The binder, a nanobody, covered a patch of β-strands and adjoining loops on a carboxypeptidase-like regulatory domain-containing protein from Nannocystis, a surface that mixed nonpolar and charged side chains. All structures and binding outcomes here were a prediction model's estimates, not measurements.

Target sequence: MRRSLALQLAACTPYVALADGVADEHAQRPVALRGHVRRSDTGEPITGALVFIECDCLERPREVITTGGPYEFTDLPPGSYDVLMLHEFAVRRSFTAAPGERWYIGFDVPPARSGR

Starting binder sequence: EVQLQASGGGLVQAGGSLRLSCAASGRTFSIYGMAWFRQAPGKEREFVTAIILRSGYTSYTDSVKGRFTISRDNAKNTVYLEMNSLKPEDTAVYYCATASRLSYGAISSPDLYDYWGQGTQVTVSS

The predicted pose of the binder on its target:
């Protein structure tokens, strides 16, 4: 049921219009990635976690630092991505996105023990 | 390849202070975390503190919380360890280490870190 994933995440897919007469000929439907970073024991969002993504489809890795809400990357090309979340743990997830897909990847971080 | 130069160790009386520095050179573009570990004679190497360079997140082992502070200077690819209220139990060789993106696991695990400095001796006398 490939349609069901795209339908769950469907929003109006933007097209990048080029200068007159060439609109959308080379446009790819952009991919988006959202997710959470939160404590696995309390469910509280983690602020200050670094999330970055890499893909051969990108000229350079892109990153965000969480601020308590979902992290988000928009306007991504289709491709195979590695997602790295850095806080008390370094956690790596991967996904492969077709044009126009919207993905959700959450990170549930176990508590850092004070007595480590 | 990354090269790490740790410095700032020495002999100090209990209650004193030292500041360690660790400068990274070479292919530093991919480094996302730096840490300090220490090893006393006859003991296993233990985690002291780490920092995630871009976010500034820090973690400390309990025995040094409130006494040690890790900080960064990203422009110099350098981290510092301010050690205050030093105790004889802090006597060890202090190693700095860096993590690149290919590792995963707890930041307190030595297995996360792929480059290690030569260490600097800290000796705290009574």

Numbering ran sequentially along each chain, not by an antibody scheme. Initially, the binder's CDR1 and CDR2 loops lay against target Leu50, Leu84 and Leu86 through Glu88, while CDR3 formed backbone hydrogen bonds with target Glu88 and Ala90. Binder Arg54 and Arg101 made salt bridges to target Glu63 and Glu54, respectively. Each step edited the working design, the best binder so far.

## Step 1: G105V

Binder Gly105, in CDR3, shared a backbone hydrogen bond with target Ala90. The prediction for G105V was that binding fell sharply. The variant could not be placed reliably on the target and was discarded. The closely paired backbones probably left little room for a side chain.

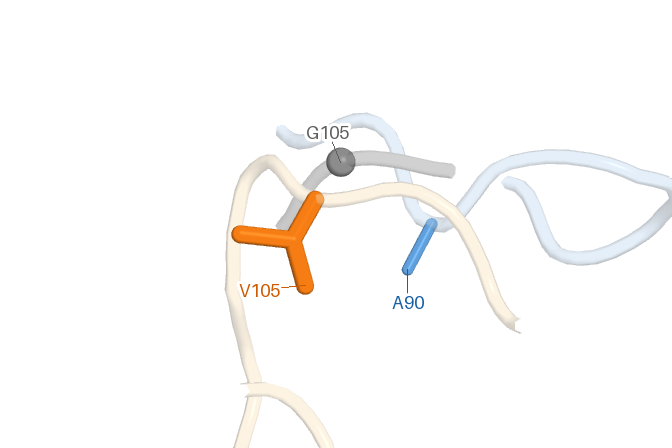
G105V beside target Ala90, with the old residue in gray, the new in orange and the target in blue. Only one of the repeated predictions is pictured each time, with dashes for its possible hydrogen bonds; only those that persist from model to model count as bonds in the text.

## Step 2: L102I

Binder Leu102, in CDR3, had no consistent target contact. Carrying L102I, the binder was predicted to outperform the working design, and the edit was kept. Ile102 rested against target Leu86 and Ala90, and binder Tyr104 gained contact with target Phe89. Branching nearer the backbone may have suited this nonpolar patch.

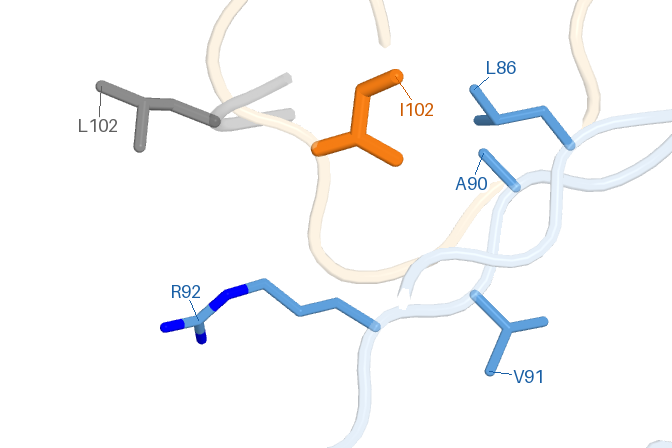
L102I with target Leu86, Ala90, Val91 and Arg92.

## Step 3: G33A

Binder Gly33, in CDR1, also lacked a lasting partner on the target. Calculations indicated that G33A favored complex formation, so it was retained. Ala33 formed no regular contact either, leaving the gain unexplained, although alanine might have steadied the loop.

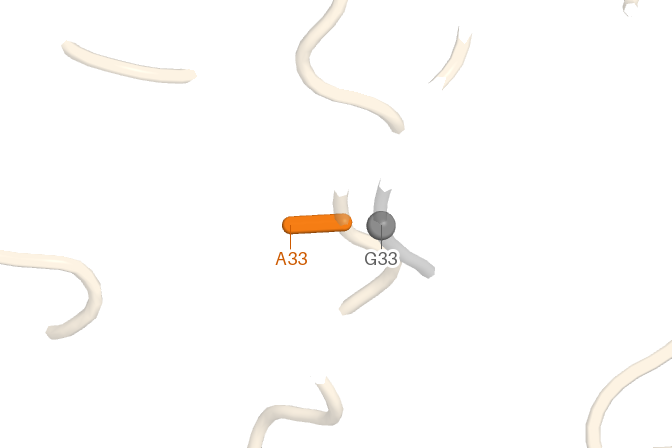
G33A, with no target residue near enough to draw.

## Step 4: I107N

Binder Ile107, in CDR3, lay against target His87 and Glu88, pairing its backbone with that of Glu88. The I107N variant's predicted binding was judged far worse than the working design's, and it was rejected. No dependable complex emerged. Isoleucine's shape and nonpolar surface may have supported the backbone pairing.

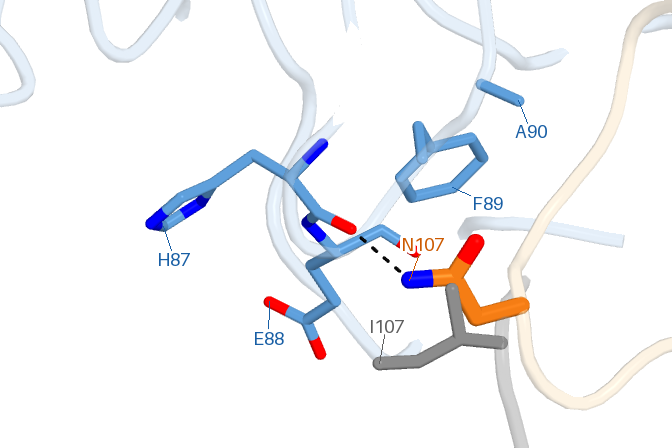
I107N with target His87, Glu88, Phe89 and Ala90.

## Step 5: S103D

Binder Ser103, in CDR3, made a backbone hydrogen bond with target Arg92. Once S103D was introduced, the modelled interaction strengthened, and the edit was carried forward. Asp103 kept the same bond, while binder Ile52 gained contact with target His87. No salt bridge to Arg92 appeared, so the local contacts did not explain the improvement.

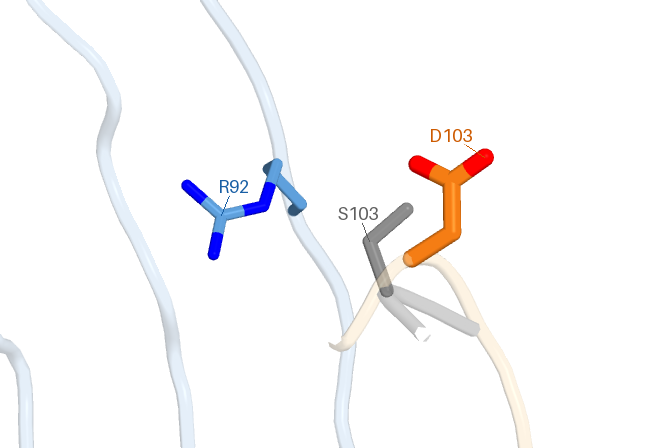
S103D beside target Arg92.

## Step 6: Y57P

Binder Tyr57, in CDR2, leaned on target His87 and Glu88 and hydrogen-bonded to the latter. Y57P was predicted to be severely detrimental to binding and was dropped. The binder's position became uncertain. Proline lacks both the aromatic ring and the hydroxyl, and may also have distorted the backbone.

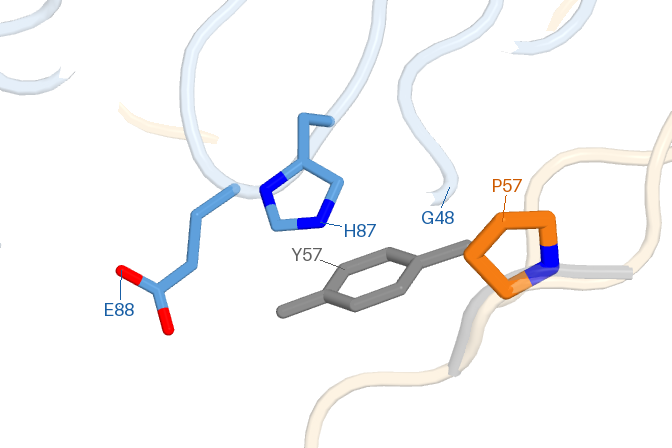
Y57P overlaid on the earlier pose, with target Gly48, His87 and Glu88.

## Step 7: G105F

G105F put an aromatic ring at binder Gly105, the backbone partner of target Ala90. The computed verdict was a steep drop in binding, and glycine stayed. No convincing arrangement was found, plausibly because the ring crowded the target strand.

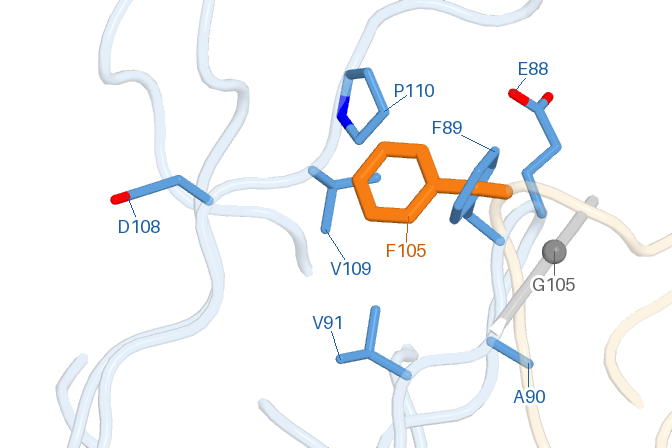
G105F overlaid on the earlier pose, with target Glu88 to Val91 and Asp108 to Pro110.

## Step 8: R54Y

Binder Arg54, in CDR2, lay across target Leu50 and Phe52 and formed a salt bridge with Glu63. With R54Y, the binder fell far short of the working design in predicted binding and was set aside. It had no well-defined placement. Tyrosine presumably could not replace arginine's combination of a long, flexible stem and a positive tip.

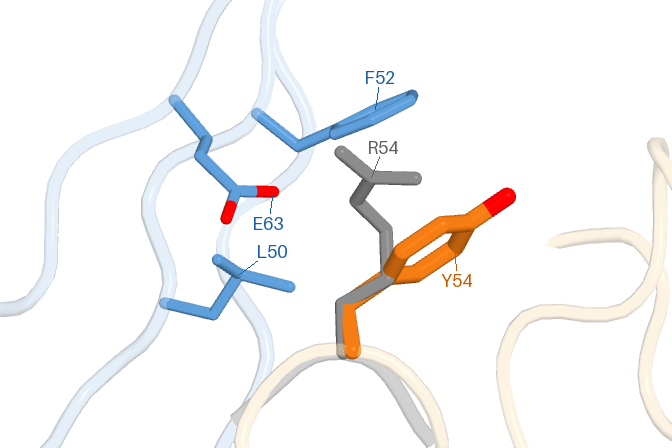
R54Y overlaid on the earlier pose, with target Leu50, Phe52 and Glu63.

## Step 9: I107F

I107F enlarged binder Ile107, which touched target His87 and Glu88. Calculations indicated that the edit strongly disfavored complex formation, and it was not kept. The model gave no trustworthy interface. Taken with I107N, this suggested that the site required a particular size and shape as well as nonpolar character.

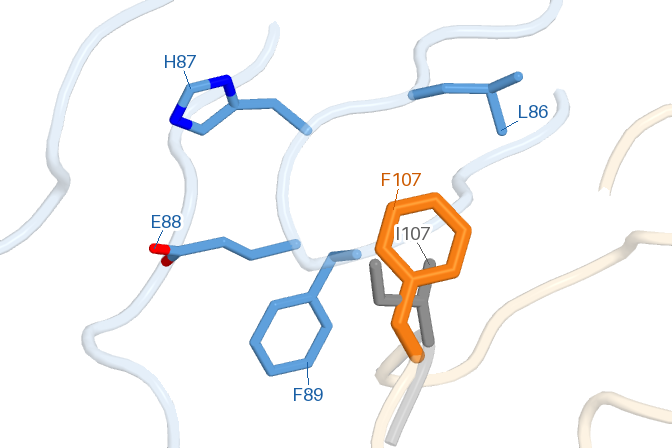
I107F with target Leu86, His87, Glu88 and Phe89.

## Step 10: G105E

G105E placed a flexible, acidic side chain at binder Gly105, opposite target Ala90. Against the working design, its computed binding was judged much worse, and it was discarded without a reliable bound structure. Branched, aromatic and charged replacements had now fared alike, pointing to a need for glycine's small size or backbone freedom.

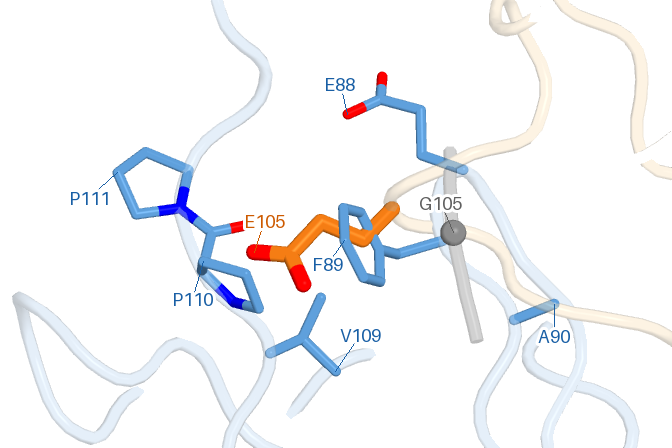
G105E overlaid on the earlier pose, with target Glu88 to Ala90 and Val109 to Pro111.

## Step 11: Y57D+D103E

Binder Tyr57 contacted target His87 and Glu88, while binder Asp103 bonded to the backbone of target Arg92. Once Y57D+D103E was introduced, the predicted interaction weakened greatly, and neither edit was kept. The complex was too uncertain to interpret. Losing the ring and adding negative charge near target Glu88 was a plausible cause, but the edits were not tested separately.

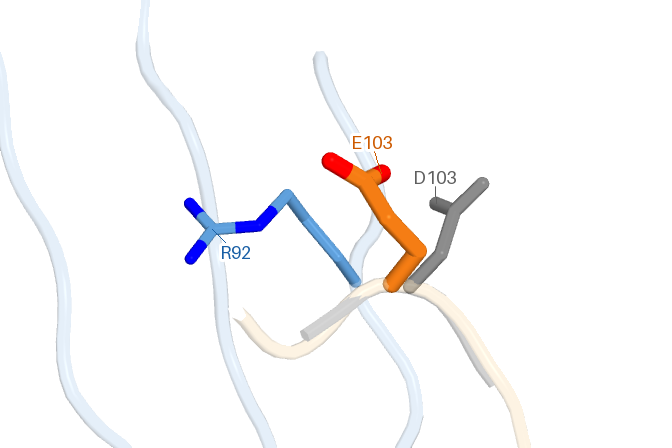
The D103E edit beside target Arg92.

## Step 12: Y104N

Binder Tyr104, in CDR3, covered target Phe89 and Val91. Y104N was predicted to be detrimental to binding, so tyrosine remained. Asn104 hydrogen-bonded to the backbone of target Arg92, but binder Asp103 lost its bond there, and binder Ile52 left target His87. The new bond apparently could not repay these losses and the missing nonpolar contact.

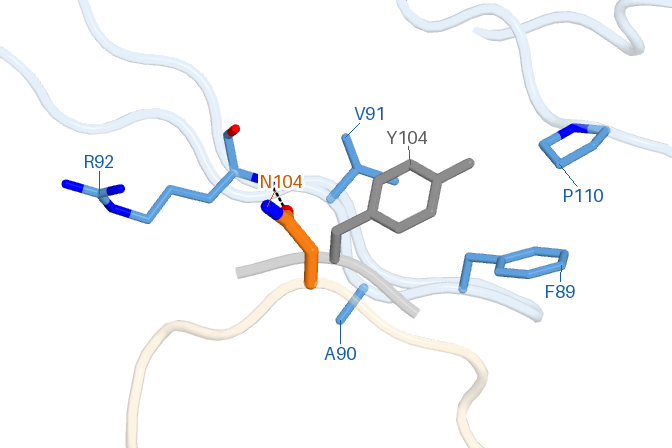
Y104N with target Phe89 to Arg92 and Pro110.

## Step 13: Y104R+A106F

In CDR3, binder Tyr104 touched target Phe89 and Val91, and binder Ala106 touched only Phe89. For Y104R+A106F, predicted binding went up, and both edits joined the working design.

Arg104 preserved tyrosine's contacts, probably through its long stem, while Phe106 reached beyond target Phe89 to Pro110, Pro111 and Ala112. Elsewhere, binder Ile52 lost target His87, binder Ile102 lost a contact with target Leu84, and binder Tyr57 lost its hydrogen bond to target Glu88. Aromatic rings sit well against prolines, which may have outweighed these costs, although this step isolated neither edit.

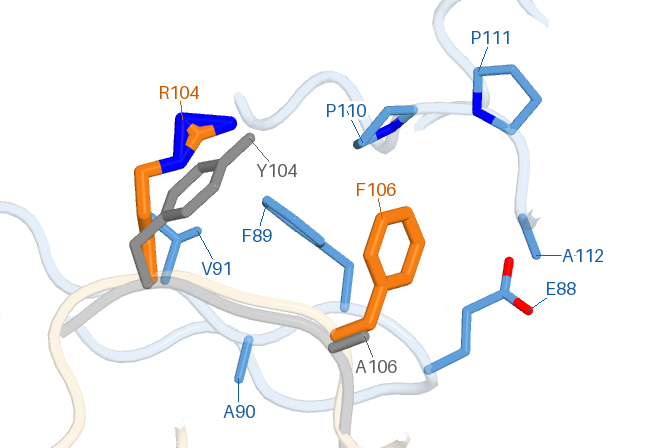
Y104R+A106F with target Glu88 to Val91 and Pro110 to Ala112.

## Step 14: I102L

Binder Ile102 now rested on target Ala90, and I102L restored the original leucine. This binder was expected to underperform the working design, so isoleucine was retained. Leu102 touched target Leu86 instead of Ala90. As in step 2, the position of the branch seemed to matter between side chains of equal size.

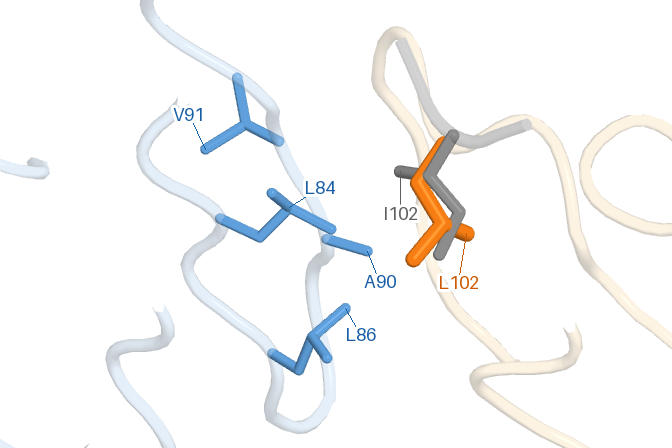
I102L with target Leu84, Leu86, Ala90 and Val91.

## Step 15: D103N

D103N removed the charge from binder Asp103, the backbone partner of target Arg92. Calculations indicated that it was roughly neutral toward complex formation, and the working design stood. Asn103 preserved the backbone bond, suggesting that the charge contributed little.

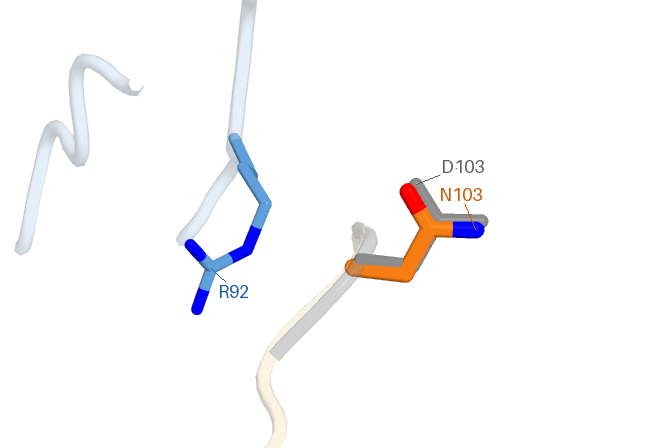
D103N beside target Arg92.

## Step 16: D103L

D103L put a nonpolar side chain at the same binder position, opposite target Arg92. Its modelled binding was judged about equivalent, and aspartate stayed. The backbone bond survived again, although binder Leu112 lost contact with target Ala90. An interaction made through the backbone probably accounted for this tolerance.

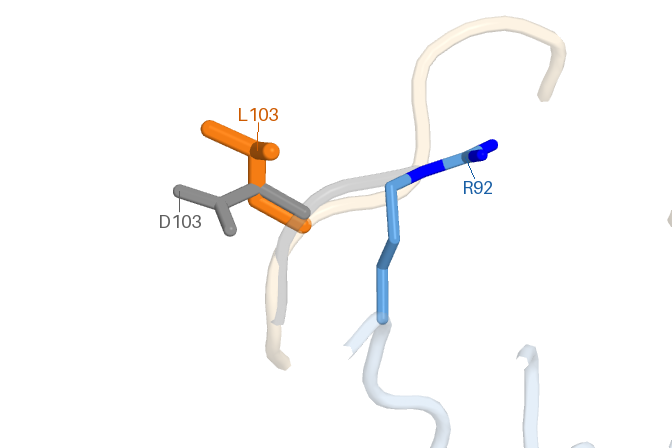
D103L beside target Arg92.

## Step 17: F106V

Binder Phe106 spanned target Phe89 and Pro110 through Ala112. Once F106V was introduced, the computed interaction weakened, and the edit was rejected. Val106 reached only target Phe89, and binder Arg104 lost target Val91. New contacts from binder Ile52 and Ser55 to target His87 and Ile65, respectively, did not compensate. The ring's reach therefore appeared useful in its own right.

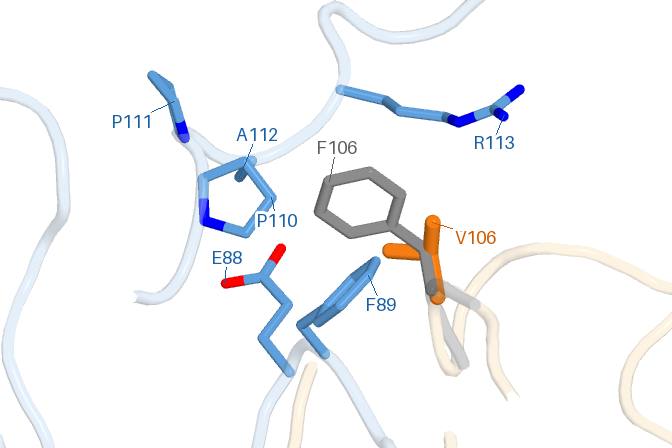
F106V with target Glu88, Phe89 and Pro110 to Arg113.

## The final design and the target's preferences

The best design was that of step 13, carrying G33A+L102I+S103D+Y104R+A106F. Its predicted binding was far better than the starting binder's, and its interface was modelled with confidence.

Final binder sequence: EVQLQASGGGLVQAGGSLRLSCAASGRTFSIYAMAWFRQAPGKEREFVTAIILRSGYTSYTDSVKGRFTISRDNAKNTVYLEMNSLKPEDTAVYYCATASRIDRGFISSPDLYDYWGQGTQVTVSS

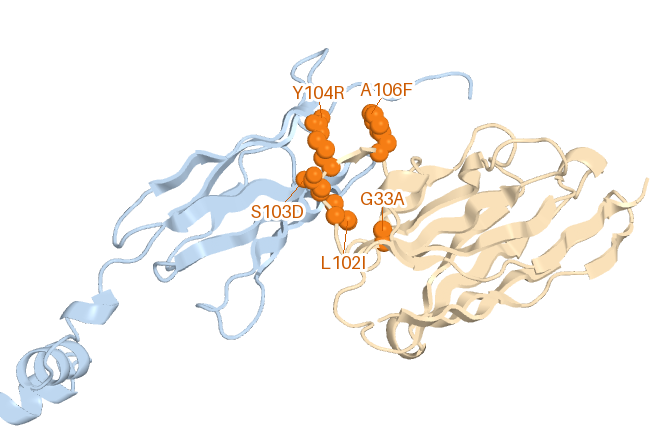
The whole final complex, with the target in pale blue, the binder in pale orange and the changed side chains as orange spheres.

The predictions favored a CDR3 whose backbone paired with target Arg92, Ala90 and Glu88 through binder positions 103, 105 and 107. Position 103 accepted aspartate, asparagine or leucine, whereas 105 called for glycine and 107 for isoleucine among the residues tried. Around this pairing, they favored binder isoleucine at 102 against target Ala90, a long or aromatic side chain at 104 over target Phe89 and Val91, and phenylalanine at 106 reaching the target's proline-containing loop.

Outside CDR3, they favored keeping binder Arg54 beside target Glu63 and binder Tyr57 against target His87 and Glu88, with alanine at binder position 33. Binder Tyr32 and Ile52 covered target Leu86 but were never varied. The changes to avoid, by these predictions, were adding bulk at binder position 105, putting a polar or aromatic residue at 107, shortening 104 or 106, and giving up the arginine at 54 or the aromatic ring at 57.